The target is an HMA (heavy-metal-associated) domain-containing protein from Alphaproteobacteria, and the sequence here may be just one domain of it.

Target: MKKFKNAILMTTLLIGLSLTSNMAFANTPSQALVTVNGLVCDFCARALDKVFTKQEAVEDIDVNLDTKLITIDFKPEQSLEEEKIKELITDSGYDVVDVEFKE

Starting binder, an 89-residue minibinder: SLERDLRSMREMLEIYKAAYEYFKRNDPERRDLIEELRELIQEIERMLQQQQVEDDGHEPLRIRMARAYRRIQKALEELARQEAAAQNQ

Predicted starting complex, target first:
């Protein structure tokens, strides 16, 4: 009985430790870099400012018409999911080419 | 600033006018796009004459202008693909 209970406890502990160790690599990104098509109108692009600054997770947004790159800065330990970012940009009239998250 | 907005609107107006004339002349069957460009040109000209920038409520002018530009790009891309396909025959 003692030997069997100790073996079960050791097995459960090892499994639990393995799962918790995998969580050590989780990171909240600090930025998203979005490449879009159709980003030529400065007046139009400022609709993105309103759309993204309404999101609680967003600290700031920069829209660069020369590079066609949108940079979204997140607040500490917050972020937006890629699908949400794509939705907001597509609803604003642009096509998303790529989303890259940065730490 | 209002000056930056008006400058950007003038630049886009030239694009929409050029596209409007191009499609009327070269692809008049795109009636919905041509009519959208005509209405958009008229609205932008009104705002430039009044030195004002307005959003239109349900679908803000900023989004409407962005979508119109993408529609122009997609129409031109489609024509380019049709031309390339014809050359492969």
């Amino acid at each position: 009985m003692k030997k069997f209970k100790n073996a079960i406890l050791m097995t459960t502990l090892l499994i639990g430790l393995s799962l918790t160790s995998n969580m050590a690599f989780a990171n909240t990104p600090s930025q998203a870099l979005v490449t879009v098509n159709g980003l030529v109108c400065d007046f139009c692009a400022r609709a993105l400012d309103k759309v993204f600054t309404k999101q609680e997770a967003v600290e700031d947004i920069d829209v660069n018409l020369d590079t066609k790159l949108i940079t979204i800065d997140f607040k500490p330990e917050q972020s937006l999911e890629e699908e949400k970012i794509k939705e907001l940009i597509t609803d604003s009239g642009y096509d998303v080419v790529d989303v890259e998250f940065k730490e | 600033s209002l000056e930056r907005d008006l400058r950007s609107m003038r630049e886009m107006l030239e694009i929409y006018k050029a596209a409007y004339e191009y499609f009327k002349r070269n692809d008049p069957e795109r009636r919905d796009l041509i009519e959208e460009l005509r209405e958009l040109i008229q609205e932008i000209e009104r705002m430039l004459q009044q030195q004002q920038v307005e959003d239109d409520g349900h679908e803000p002018l900023r989004i409407r202008m962005a979508r119109a530009y993408r529609r122009i790009q997609k129409a031109l891309e489609e024509l380019a693909r049709q031309e390339a396909a014809a050359q492969n025959q």

The site centers on the target's F43 and C44, at the start of a helix, and takes in G38, V40 and the stretch from D91 to D95. The binder meets it mainly with helices 1 and 3. Nothing here is measured: structures and binding effects are all computational predictions. Each trial mutates the running best, initially the starting binder.

Problem: Binder M65 rests against the target's F43 and C44, while binder R70 touches N37 and G38 and forms a salt bridge with D95. Say what M65Y/R70D does to the predicted interaction.

Solution: It loosens it greatly, and the variant cannot be placed reliably. Aspartate may repel D95, and tyrosine may be too bulky for the methionine's spot, but the pair cannot separate these effects.

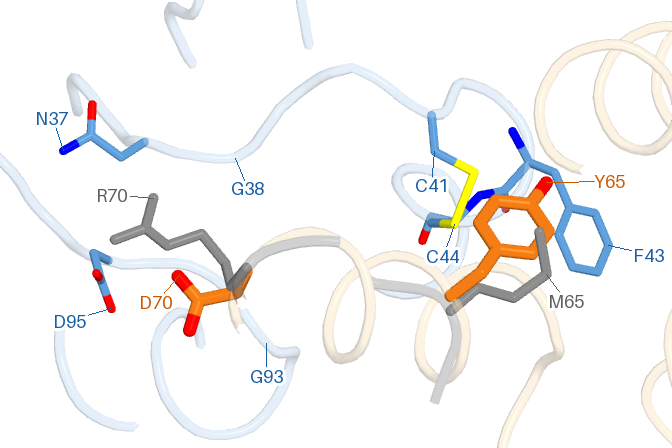
M65Y/R70D laid onto the earlier pose near target F43, C44 and D95, with old side chains gray, new ones orange and target residues blue. Only one of the repeated predictions is pictured each time, with dashes for its possible hydrogen bonds; some don't hold up in repeat predictions, and the text doesn't count them.

Problem: Binder R62 hydrogen-bonds to the backbone of target F43 and touches C44 and A47, and binder A66 sits against G93 and Y94. True or false: R62Q/A66D would cost predicted binding.

Solution: True, much of it is lost, and no dependable pose emerges. One plausible cause is that aspartate forces a charge into a snug spot suited to a methyl group.

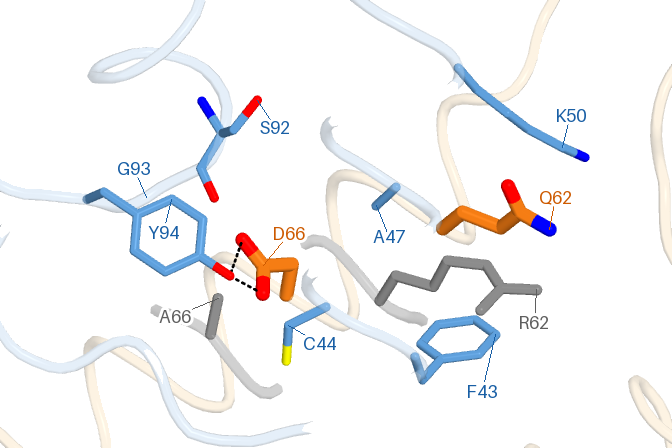
R62Q/A66D with target F43, C44, A47, G93 and Y94.

Problem: Binder L61 leans on target F43, and binder K74 pairs with D95. Is predicted binding better after L61F/K74A, or not?

Solution: Not. It's far worse. The binder shifts to a different pose, where neither new residue keeps hold of the target. Crowding beside F43, the missing positive charge, or both could be responsible.

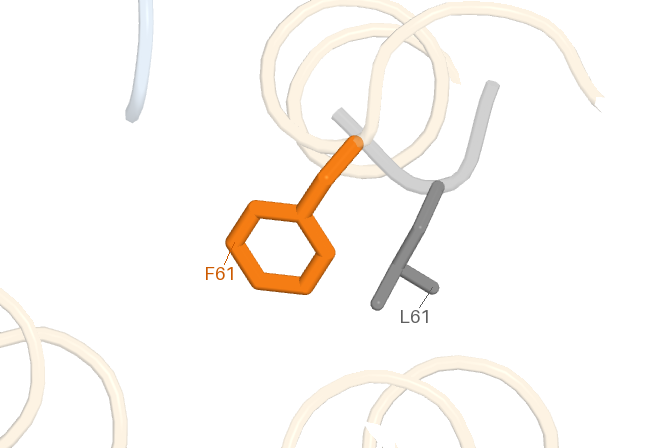
L61F, with the old binder laid onto the new pose and no target residue close enough to draw.

Problem: Binder R62 grips the target around F43, and binder K74 offsets the charge of D95. Say what R62L/K74F does to the modelled interaction.

Solution: It weakens it severely, leaving the binder's placement uncertain. Both replacements are hydrophobic, and neither side chain can donate a hydrogen bond or form a salt bridge, which may explain the loss.

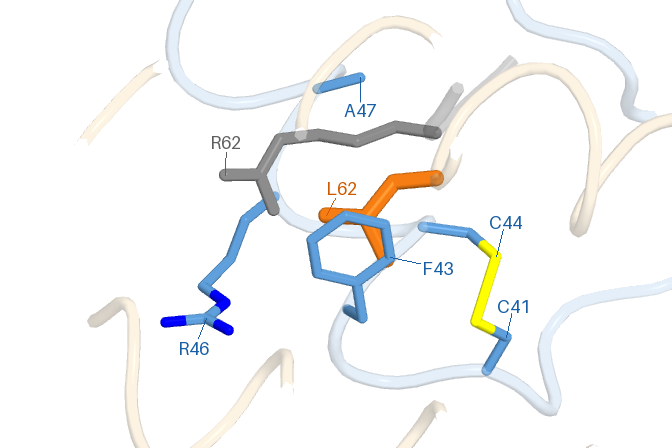
R62L laid onto the earlier pose near target F43, C44 and A47.

Problem: Binder D5 touches target F43 and forms a salt bridge with R46, and binder A66 lies against G93 and Y94. True or false: D5I/A66E would cost predicted binding.

Solution: True, and heavily, with no trustworthy pose. Isoleucine gives up the pairing with R46, but this is also another failure with an acid at position 66, which suggests little room for one there.

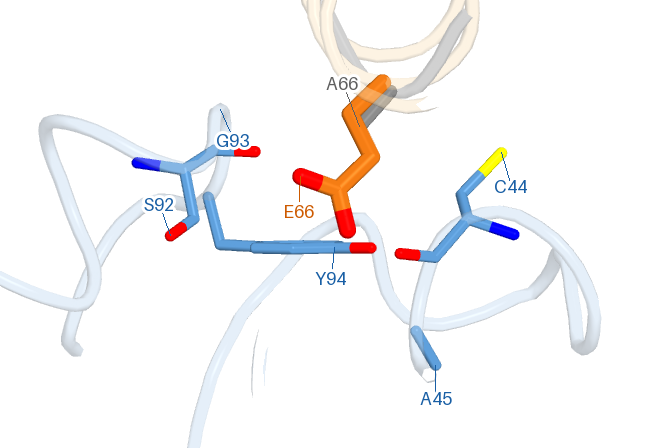
A66E laid onto the earlier pose near target C44, G93 and Y94.

Problem: Binder R62 bonds to the backbone of target F43, and binder R70 reaches N37, G38 and D95. Is predicted binding better after R62A/R70Y, or not?

Solution: No, it's much worse. A62 still touches F43 and C44 but loses the hydrogen bond and A47, and Y70 merely rests on D95. Binder K74 also loses its salt bridge there. Binder D55 replaces S8 in packing against F43, which apparently cannot make up for the missing polar contacts.

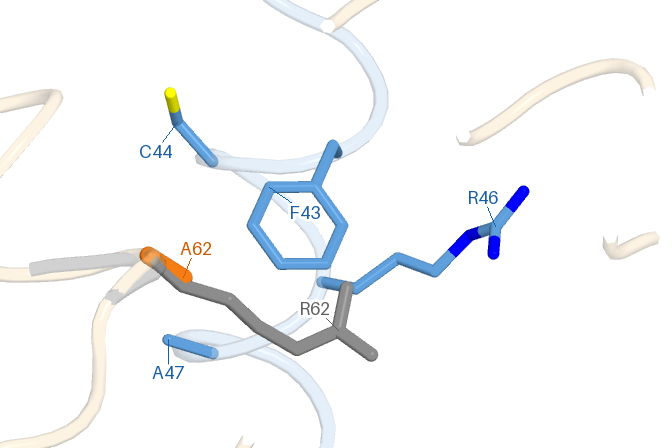
R62A with target F43, C44, R46 and A47.

Problem: Binder Q50, in helix 2, and Q82, in helix 3, make no lasting contact with the target. Say what Q50N/Q82R does to the predicted interaction.

Solution: It loosens it. The new residues stay off the target too, though binder S8 stops packing against F43. The contacts offer no clear explanation.

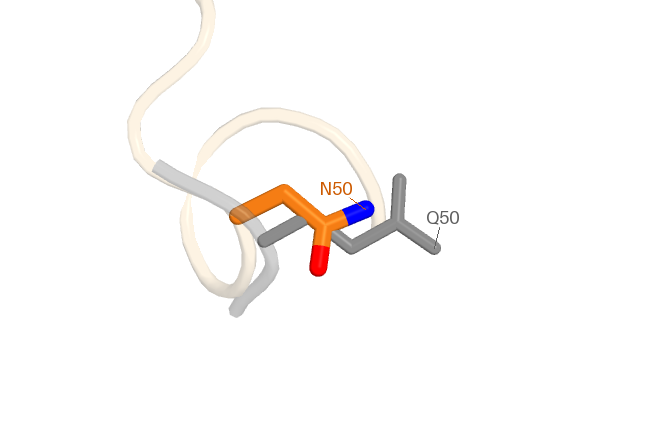
Q50N, with no target residue close enough to draw.

Problem: Binder Y16 has no stable target contact, and binder R67 hydrogen-bonds to the backbone of target D91. True or false: Y16F/R67K would cost predicted binding.

Solution: True, binding is lost. K67 keeps the hydrogen bond and F16 stays clear of the target, but binder R4 loses its salt bridge with D42, and S8 its packing on F43. These conservative mutations may nudge helix 1.

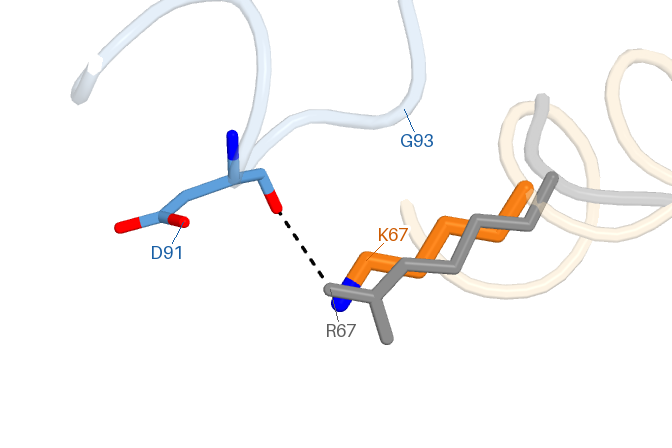
R67K with target D91 and G93.

Problem: Binder D5 pairs with target R46, and binder R70 with target D95. Is predicted binding better after D5Q/R70E, or not?

Solution: Not. It's far worse, and the pose is unresolved. As with R70D, an acid replaces arginine near D95, so repulsion is a reasonable suspect, although D5Q may contribute.

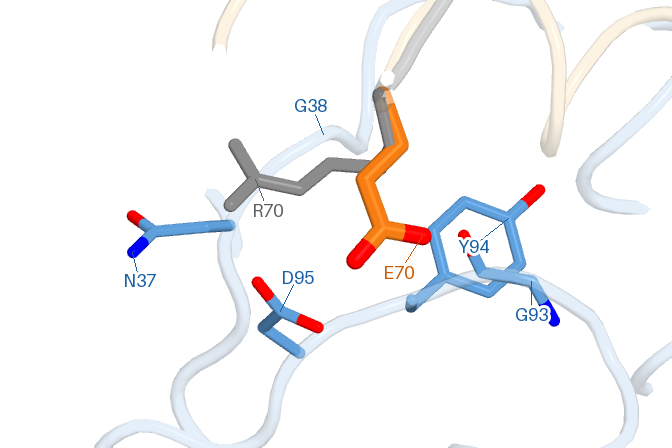
R70E laid onto the earlier pose near target N37, G38 and D95.

Problem: Binder D5 contacts target F43 and R46, while binder S8 touches F43 and hydrogen-bonds to the backbone of D42 and F43. Say what D5Q/S8T does to the computed interaction.

Solution: It loosens it drastically, and no reliable pose is found. Threonine keeps the hydroxyl, but its extra methyl may not fit so near the target backbone. Its share of the loss cannot be separated from that of D5Q.

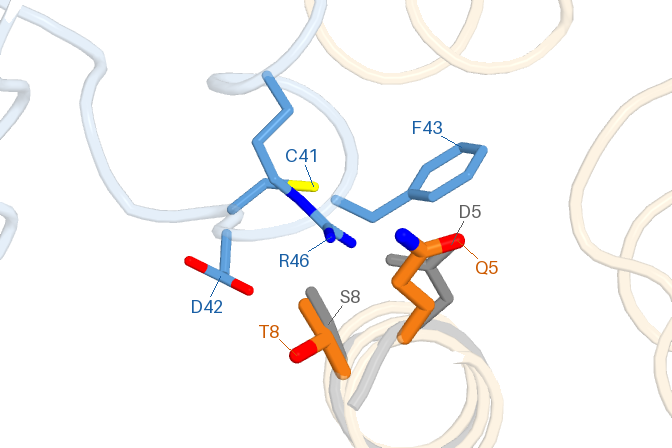
D5Q/S8T laid onto the earlier pose near target D42, F43 and R46.

Problem: Binder R62 contacts target F43, C44 and A47, while binder Q73 only grazes G38. True or false: R62Q/Q73R would cost predicted binding.

Solution: False; it gains binding, and this variant becomes the running best. Q62 hydrogen-bonds to the backbone of F43 and A47. R73 takes over the salt bridge with D95 from binder R70, which now bonds to the T90 backbone and touches G93. Glutamine may preserve hydrogen bonding without putting a positive charge near target R46, but either mutation could drive the gain. The result also points to A66D as the trouble in the earlier R62Q pairing.

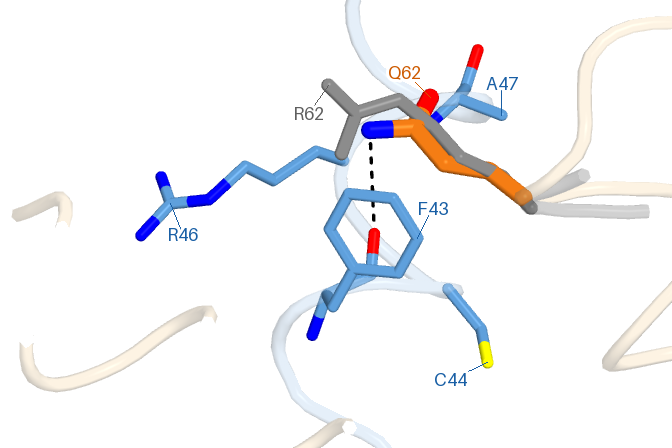
R62Q with target F43, C44, R46 and A47.

Problem: Binder V53, in a loop, touches target F43, and binder E59, in helix 3, has no persistent target contact. Is predicted binding better after V53P/E59F, or not?

Solution: Better, yes, and both mutations join the running best. P53 leaves the target and binder Q62 loses its bond to A47, but F59 settles against A47, K50 and V51, and binder S8 now touches C41. The ring probably helps by covering nonpolar surface, including the lysine's hydrocarbon stem, though proline may also help by stiffening the loop.

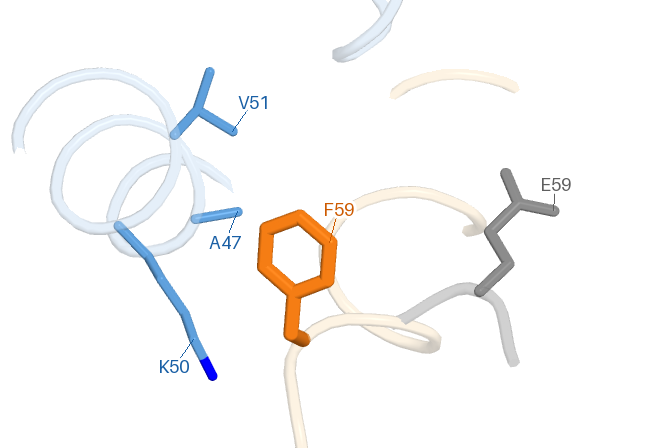
E59F with target A47, K50 and V51, the old binder laid onto the new pose.

Problem: Binder S8 touches target C41 and D42 and bonds to the F43 backbone, while binder F59 covers A47, K50 and V51. Say what S8A/F59W does to the predicted interaction.

Solution: It loosens it. A8 lacks the hydroxyl and only brushes C41 and F43. W59 misses V51, and binder L61 comes off F43, although Q62 regains its bond to A47. The missing hydroxyl or a poorer fit of the larger ring could account for this.

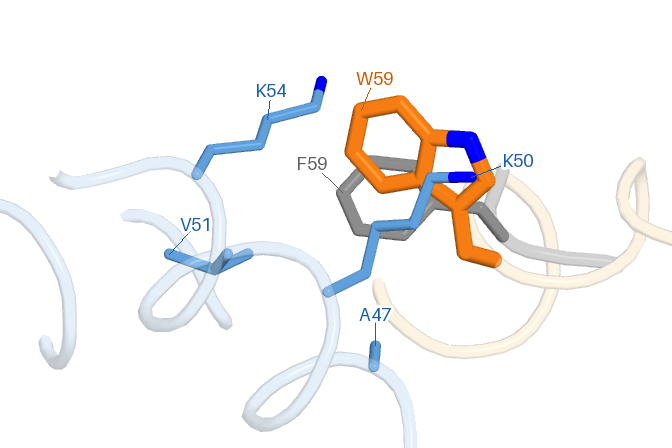
F59W with target A47, K50 and V51.

Problem: Binder D5 touches target F43 and pairs with R46, and binder M9 also rests on F43. True or false: D5Q/M9L would cost predicted binding.

Solution: False; binding is about the same, and the running best stays. Q5 touches F43 and R46 without a salt bridge, while L9 and now binder M47 contact F43. The charge at position 5 seems dispensable here. That casts suspicion on D5Q's earlier partners, R70E and S8T, though those trials began from a different design.

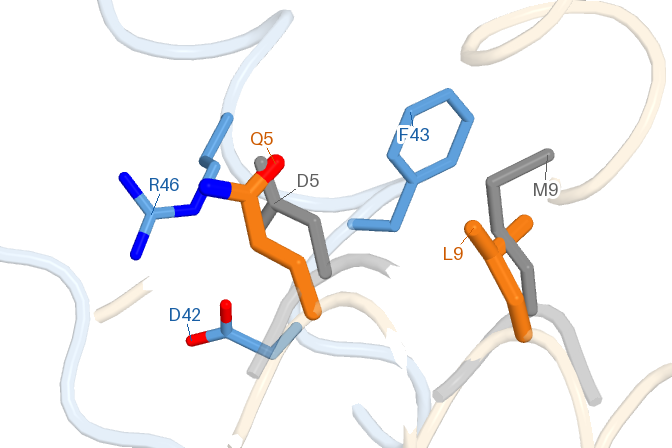
D5Q/M9L with target D42, F43 and R46.

Problem: Binder E54, in a loop, forms a salt bridge with target R46, and binder A66 sits on G93 and Y94. Is predicted binding better after E54K/A66K, or not?

Solution: Not. It's far worse, with no credible pose. Lysine at 54 may repel R46. Variants with either charge at 66 have now fared badly, suggesting that the spot needs something small and neutral, though each carried another mutation.

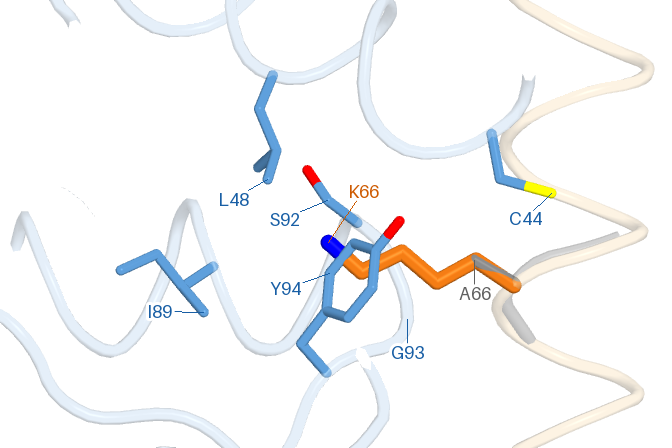
A66K laid onto the earlier pose near target C44, G93 and Y94.

Problem: Binder Y69 lies against target G38 and V40, and binder R73 pairs with D95. Say what Y69H/R73E does to the modelled interaction.

Solution: It weakens it sharply. H69 keeps only V40, and E73 just skims G38. Binder R70 returns to D95 and gives up T90, while A66 loses G93 and S8 loses C41. The charge reversal and the smaller ring may together unsettle this edge of the interface.

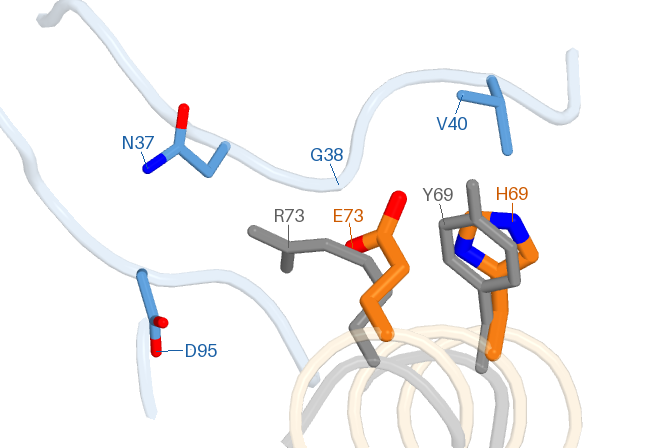
Y69H/R73E with target N37, G38, V40 and D95.

The best design overall carries V53P/E59F/R62Q/Q73R. It is predicted to bind far better than the starting binder, and its interface is modelled with confidence.

Final binder: SLERDLRSMREMLEIYKAAYEYFKRNDPERRDLIEELRELIQEIERMLQQQQPEDDGHFPLQIRMARAYRRIRKALEELARQEAAAQNQ

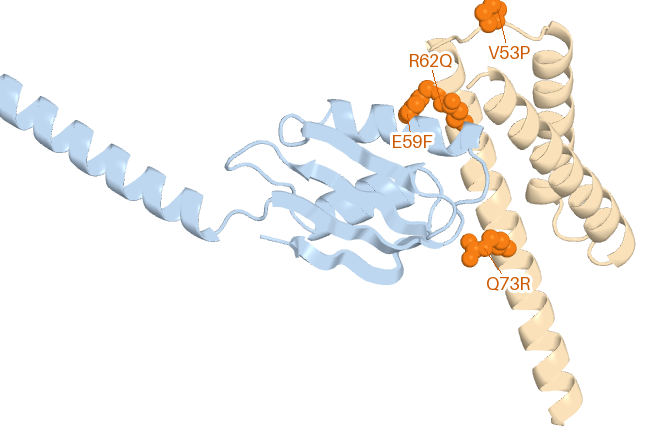
The final complex, with the target pale blue, the binder pale orange and the side chains that differ from the start as orange spheres.

What does this target want? Mutations always came in pairs, so preferences at single positions are inferences. The predictions favor surrounding target F43 with nonpolar side chains, here binder M9, L61 and M65, with M12 and Y69 covering V40 and F59 covering A47, K50 and V51. They also favor hydrogen bonds to the target backbone, from a small serine at binder position 8, glutamine at 62 and arginines at 67 and 70.

Target D95 is best met by positive side chains, binder R73 and K74. Target R46 is met by the acidic D5 and E54, although position 5 can tolerate glutamine. The predictions favor keeping alanine at 66, against target G93 and Y94. They argue against charged residues there, acids at 70 or 73, lysine at 54, purely nonpolar side chains at 62 or 74, and larger rings or new bulk at 59, 61 and 65.